# Side-chain substitutions in a minibinder against an Fe2OG dioxygenase domain

A leucine on one strand of the target plays a double role at this site: its backbone pairs with a strand of the binder, and its side chain meets nonpolar binder residues. The target is an Fe2OG dioxygenase domain-containing protein from leotiomyceta, and the design is a 70-residue minibinder. All structures and binding outcomes are computed, and none has been tested experimentally.

Target sequence: MLLFKEKINYKLPNSNGFKAHLDAPAYDHIGGVNHVTVNIAVDEATIANGCLEVARGSHNMNVKLGPGEGGRIAADWEASADWVCLPLEPGDIVLFGSHLAHRSAPNKTDHGRPSVYATYSCKQDGTDLRERYYADRRVTFPPHYNRKPGEYYSAGMLTYGFHYFEKSATRTERFPGGEVTTST

Starting binder: RVYLFLDYDDDDDDDEDNIKLIDELFEKIKDKDDQLKIQNEILDVLDNDENVITQSDLIKEVAKIMKKYA

This is the structural model for those sequences.
């Protein structure tokens, strides 16, 4: 498999989590939806600090999406799903496809929680998907330091940011070896 | 520990059997050094295995890895 994207997600103290969603809608415009994501726990993930939640069996279901909401899951489907929390010890791994329904609750602790996400594409879908992904994202949903004043980037928010809460702020910083995203 | 929520091919009966085996073996393999070796071997497959082209190939390789520690 080919490395598609990687990030460190730093969940700030008292932050919102992320909304229930599928990842596939963030990738399907570039031609591949058979990605595998690895979540690696850096610090302990608990219910109190907003561990990953998954809808049991959803990776093999037709999960209903909200109309015009990108990969965000429809509220009636979310309410009826069998959600389970995945507490993780440091070094624990979650492997999931791009069709798994997942979400997280707020971090209700006084400490931020880093976690690693690495997404791999299937060679069957092509070998240039990473390049196509970042070429589009740099234009439609660039990091804050590259945004034009007065631009809202609404199409990019729908494509790449559909899991954020409306009141949440996000910041993405580019480093050697990947990106760090923080949210409030 | 390793949690596995991969998409699988409905036409490949081996994938369902392998997922079931992975779940069973994970409950049996309690040695933390073995768990760490399994995790590292899985990551090595993702990064380096030229023959793992699909999620189904990955499911098969994860089952193969875990059998070595059973």

That leucine is target L95. Binder R1, Y3 and F5 form backbone hydrogen bonds along target I93, L95 and G97. The binder's second helix lies against target I40, I93 and Y120, the following loop reaches target M1, K123 and Q124, and the third helix covers target V36. Each variant adds binder mutations to the current lead, initially the starting design.

## 1. D7Q+D47V+I53E

In the models, the D7Q+D47V+I53E variant seems to bind the target more strongly than the starting design. In the loop after the binder's strand, Q7 keeps the aspartate's hydrogen bond to target H99. In the second helix, V47 gives up a hydrogen bond to target Y120 but still rests against it. Binder loop residue E53 only grazes target M1, C122 and K123, losing the isoleucine's packing and backbone hydrogen bond. Meanwhile, binder L46 gains contacts with target M1 and V38. No single mutation can be credited, and all three are carried forward.

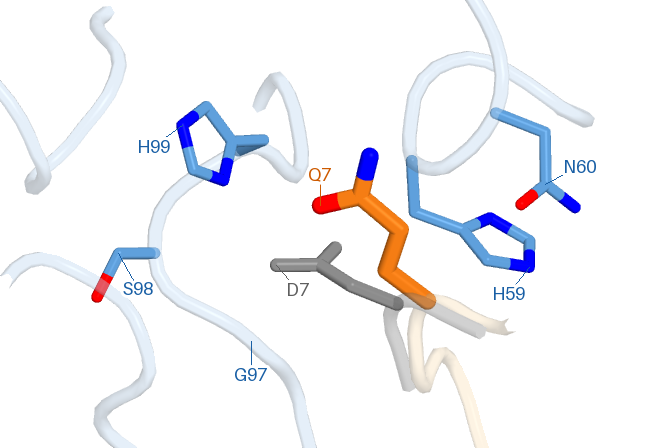
D7Q near target H59, N60 and H99, with the old side chain gray, the new one orange and target residues blue. Here and below, any dashes link polar atoms that lie close in one sampled model; some don't hold up in repeat predictions, and the text doesn't count them.

## 2. E53K

E53K is predicted to disfavor complex formation relative to the current lead. Like the glutamate, the lysine makes only glancing contact, here with target C122 and Q124. The contacts explain little, although a positive charge near target K123 is plausibly repulsive. The mutation is dropped.

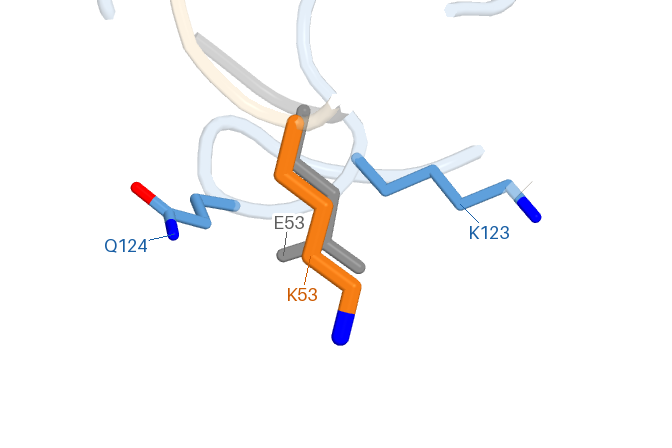
E53K with target K123 and Q124.

## 3. E53D

Introducing E53D is expected to raise binding above that of the current lead. Where the glutamate skimmed the surface, the aspartate settles against target C122 and K123 and hydrogen-bonds to the backbone of target K123 and Q124. Charge is unchanged, so the shorter side chain probably places its carboxylate better for accepting bonds from backbone amides. Although binder L46 loses contact with target M1, this variant becomes the current lead.

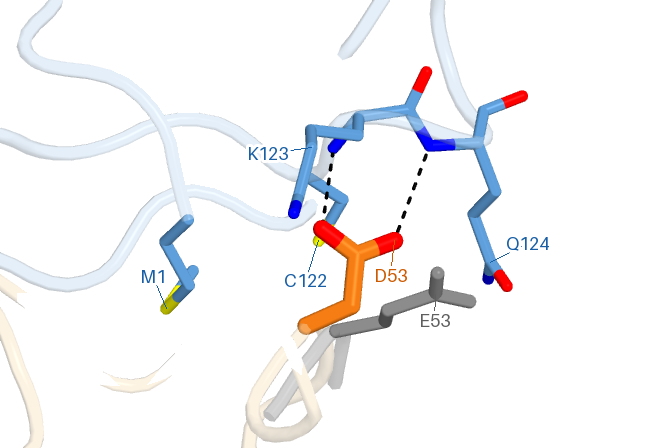
E53D with target M1, C122, K123 and Q124.

## 4. Q7D+N18F+Q39Y

The Q7D+N18F+Q39Y variant is predicted to associate far less readily than the current lead. In the lead, binder Q7 hydrogen-bonds to target H99 and the backbone of target H59, and second-helix Q39 bonds to target D92. N18, in the binder's first helix, has no persistent contact. The variant cannot be placed reliably on the target, so its contacts offer no explanation. It is discarded.

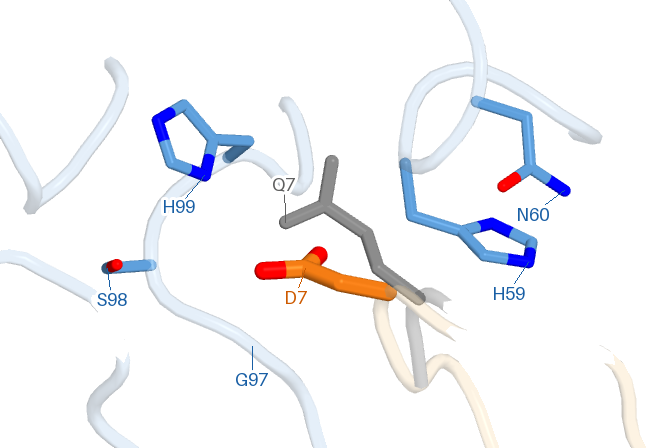
Q7D with target H59, N60, G97, S98 and H99.

## 5. L36I

L36I is best described as neutral for predicted binding. Neither leucine nor isoleucine at this second-helix position contacts the target consistently, and the exchange preserves size and hydrophobicity. The current lead keeps L36.

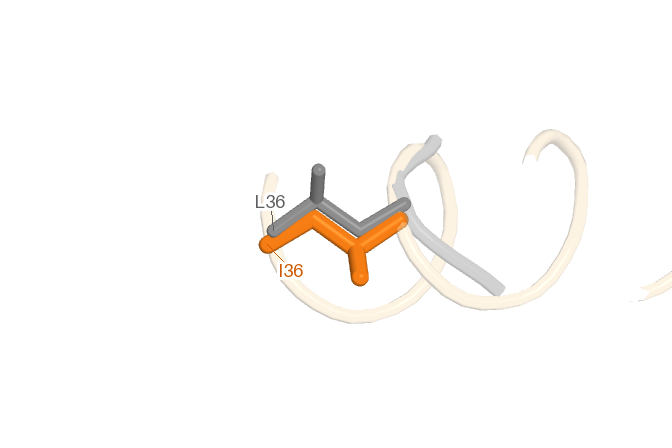
L36I, with no target residue close enough to be drawn.

## 6. Y3F+D53N

The modeled complex suggests that Y3F+D53N greatly loosens binding compared with the current lead. On the binder's strand, F3 retains backbone pairing and packing against target L86, L88 and V94, but lacks the hydroxyl that bonded to the backbone of target P87. Binder N53 loses the aspartate's hydrogen bonds to target K123 and Q124, and binder Q39 loses its bond to target D92. Asparagine resembles aspartate in shape, so the missing charge may matter, but the two mutations are not separated here. Neither is kept.

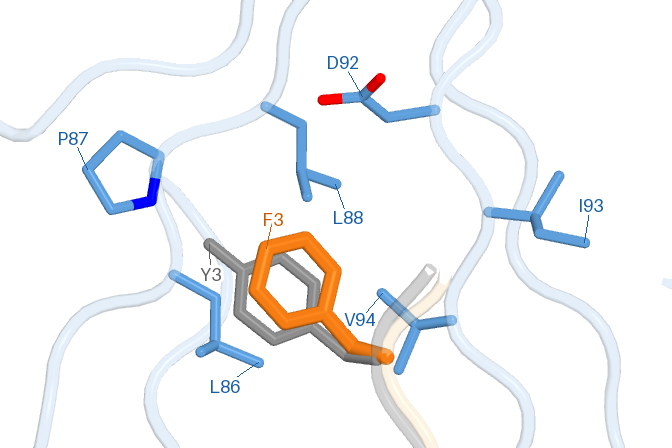
Y3F with target L86, P87, L88, D92 and V94.

## 7. E16K

The E16K variant appears, by computation, to bind about as strongly as the current lead. This first-helix position has no lasting target contact with either side chain, which probably explains why charge reversal is tolerated. The lead is unchanged.

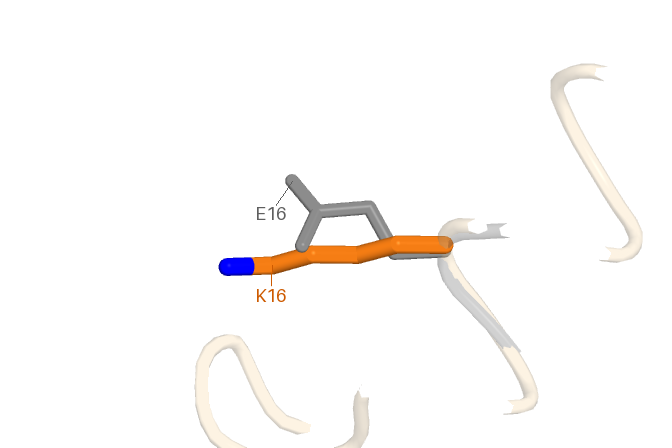
E16K, with no target residue near enough to appear.

## 8. L6F+D53Y

L6F+D53Y is predicted to strongly disfavor complex formation. Just past the binder's strand, F6 meets target V36, L95 and F96, as the leucine did. Binder Y53 leans on target K123 but loses the aspartate's hydrogen bonds to the target backbone. New packing appears elsewhere, while binder Q7 and Q39 lose hydrogen bonds and the salt bridge from binder K32 to target E89 breaks. Removal of the carboxylate is a plausible cause, though crowding by F6 cannot be excluded. The current lead stands.

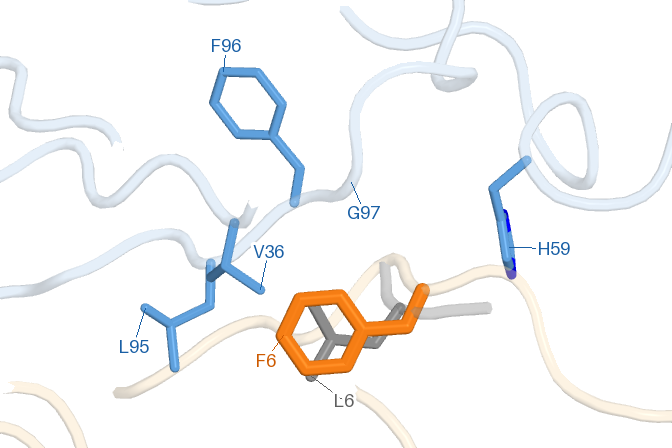
L6F with target V36, H59, L95, F96 and G97.

## 9. L46Q+V52S

Introducing L46Q+V52S is expected to lower binding sharply relative to the current lead. In the binder's second helix, L46 lies against target V38 and Y120, whereas Q46 retains only the latter contact. Binder loop residue S52 preserves the valine's backbone hydrogen bond with target M1. Both mutations make a nonpolar side chain polar, which may weaken hydrophobic packing at the interface or within the binder. Neither is retained.

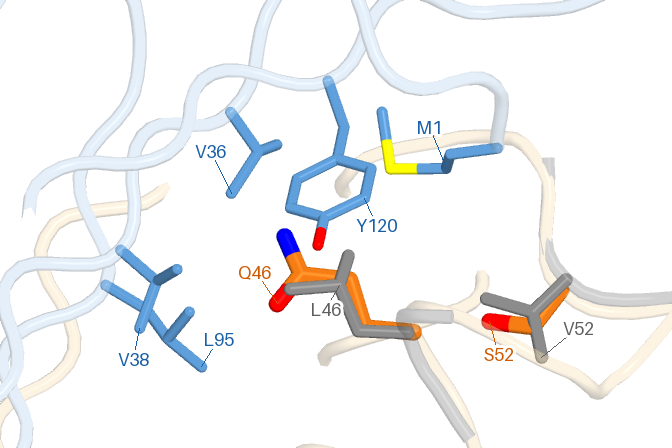
L46Q+V52S with target M1, V36, V38, L95 and Y120.

## 10. Y3F+Q7D+E50K

As modeled, the Y3F+Q7D+E50K variant associates less readily than the current lead. Binder F3 again lacks the hydrogen bond to target P87. Binder D7 still bonds to target H99 and adds contact with target G97, but releases the backbone of target H59. In the loop after the second helix, K50 bonds through its backbone to target K123, which the glutamate only brushed, yet also brings like charges near each other. Any of these changes could contribute, and the variant is set aside.

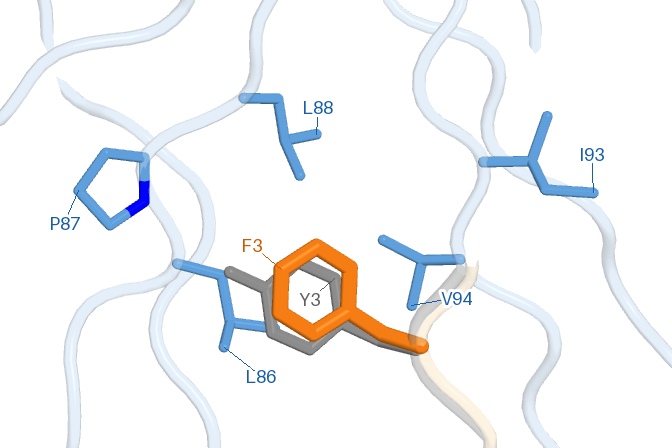
Y3F with target L86, P87, L88, I93 and V94.

## 11. E50D

E50D can be called neutral for computed binding. The aspartate turns a marginal contact with target K123 into a salt bridge. Such pairs often yield little at a protein surface because both charges are already well hydrated, which may apply here. The current lead keeps E50.

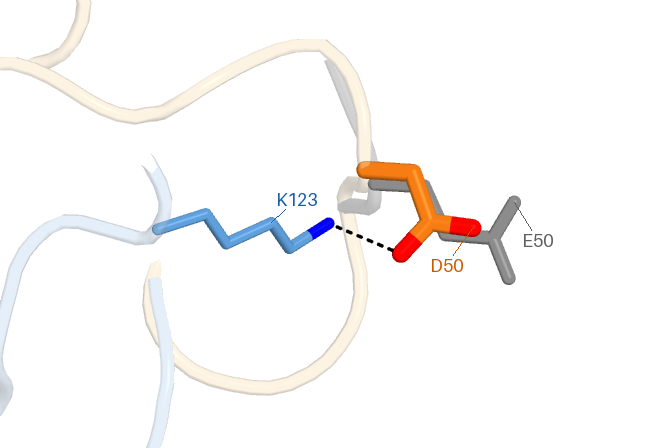
E50D with target K123.

## 12. F26N+Q35F

The modeled complex suggests that F26N+Q35F tightens binding compared with the current lead. Position 26, in the binder's first helix, has no stable target contact before or after. In the second helix, F35 lightly touches target G91, where the glutamine had no regular partner. Nearby, binder L36 and Q39 now pack against target G91, and Q39 also reaches target I40. Binder Q7, Q39 and L46 lose interactions with target H99, D92 and V38, respectively. The helix may seat somewhat differently, but the mutated residues' own contacts do not explain the gain. Both mutations are carried forward.

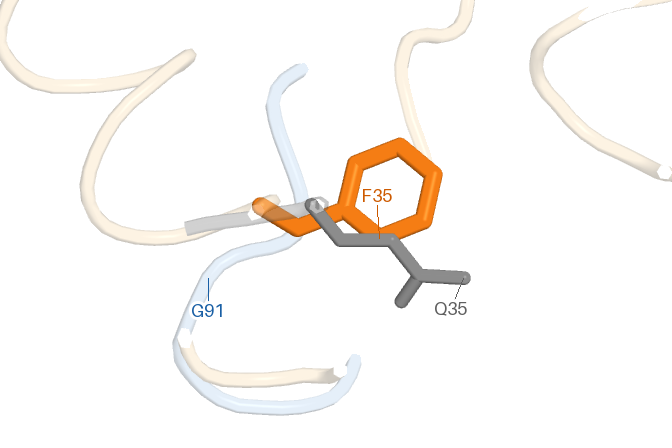
Q35F with target G91.

## 13. L4F+L58P

By prediction, the L4F+L58P variant seems to bind far less strongly than the current lead. In the lead, strand residue L4 grazes target L95 and third-helix L58 rests on target V36. The variant has no dependable bound arrangement. Proline lacks the amide hydrogen used in helical bonding and may disrupt the third helix, although the bulk of F4 could also contribute. Both are dropped.

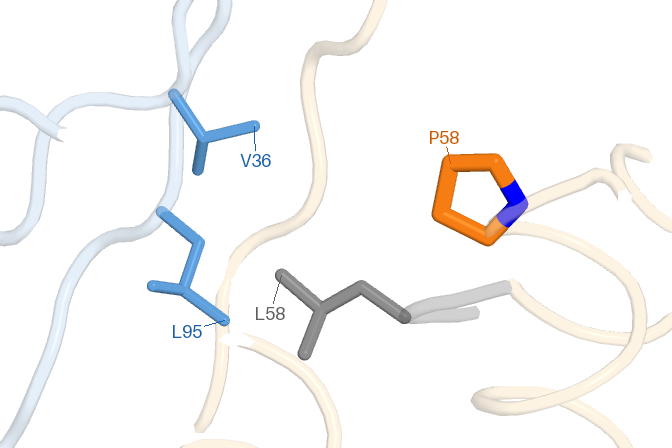
L58P with target V36 and L95.

## 14. F5L+D53E

F5L+D53E likely disfavors complex formation, according to the models. On the binder's strand, F5 spans target V54, H59, L86, V94, F96 and L100. The smaller leucine keeps the backbone pairing but no longer reaches target H59, L86 or V94. Binder E53 loses the hydrogen bonds to the target backbone. Variant 3 already favors aspartate over glutamate there, so the separate cost of F5L is uncertain. The current lead is retained.

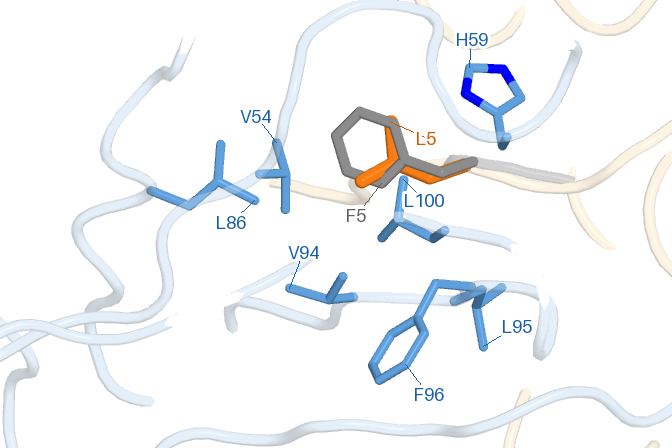
F5L with target V54, H59, L86, V94, F96 and L100.

## 15. R1E+E50R+L58F

Introducing R1E+E50R+L58F is expected to lower binding far below that of the current lead. In the lead, the backbone of binder R1 bonds to target D92 and I93, binder E50 brushes target K123, and binder L58 contacts target V36. No trustworthy placement emerges for the variant. The charge reversals could create repulsion near target D92 and K123, and the phenylalanine could crowd target V36, but these remain conjectures. None of the mutations is kept.

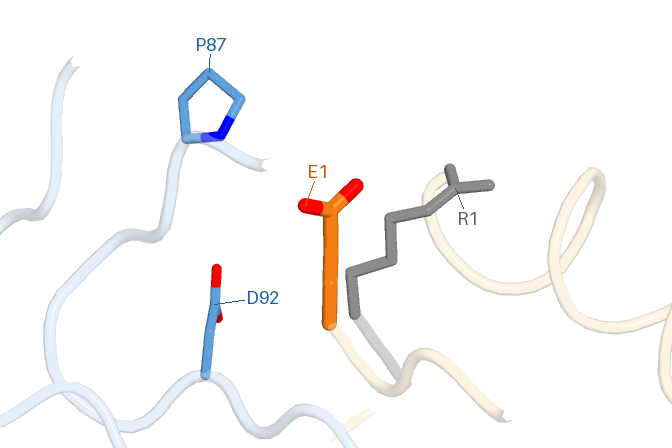
R1E with target P87 and D92.

## 16. Y3E+L6I+E50D

The Y3E+L6I+E50D variant is predicted to associate far less readily than the current lead. Its position on the target is too uncertain to assign contacts. E50D alone is neutral in variant 11, which points toward the other mutations. Y3E would put a charge against target L86, L88 and V94 in place of an aromatic ring, while L6I alters branching against target V36, L95 and F96. The variant is not adopted.

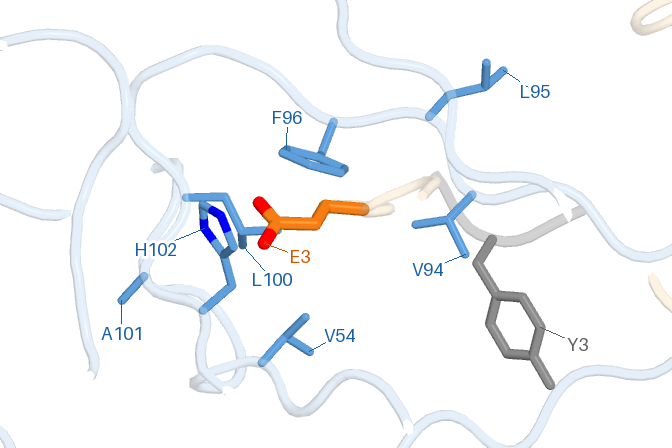
Y3E, laid onto the earlier design's pose, with target V54, V94, L95, F96 and L100.

## Final design and target preferences

The best design overall is variant 12, which carries D7Q+F26N+Q35F+D47V+I53D relative to the start. It is predicted to bind far better than the starting design, and its interface is modeled with confidence.

Final binder: RVYLFLQYDDDDDDDEDNIKLIDELNEKIKDKDDFLKIQNEILDVLVNDENVDTQSDLIKEVAKIMKKYA

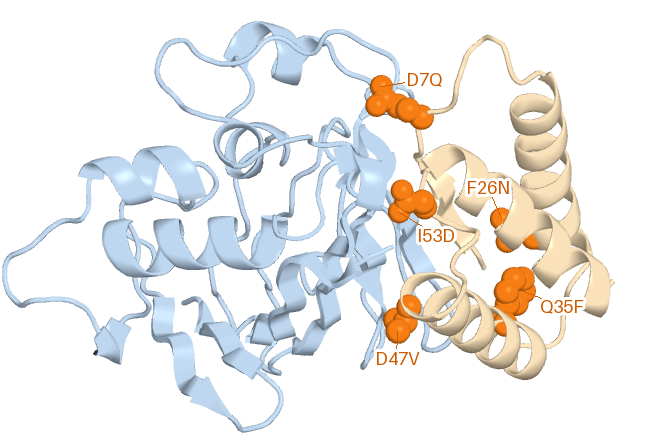
The whole final complex, with the target pale blue, the binder pale orange and side chains that differ from the start as orange spheres.

The predictions favor a binder strand paired along target I93 to G97, with aromatic Y3 and F5 covering the hydrophobic surface around target L86 and V94, and L6 against target V36, L95 and F96. The favored design also places glutamines at binder positions 7 and 39 for hydrogen bonding, nonpolar L46 and V47 against target Y120, and helix-compatible L58 against target V36. These preferences, like that for N26 together with F35, rest on modeled contacts and combined mutations.

The clearest isolated preference is at binder position 53, where a short, negatively charged aspartate engages the backbone of target K123 and Q124. Glutamate and lysine fare worse there, as do the combinations containing asparagine or tyrosine. By contrast, E16K, L36I and E50D leave predicted binding about the same. More tentatively, the predictions favor avoiding charged or polar replacements at the hydrophobic contacts, positive charge near target K123, and proline in the binder's third helix.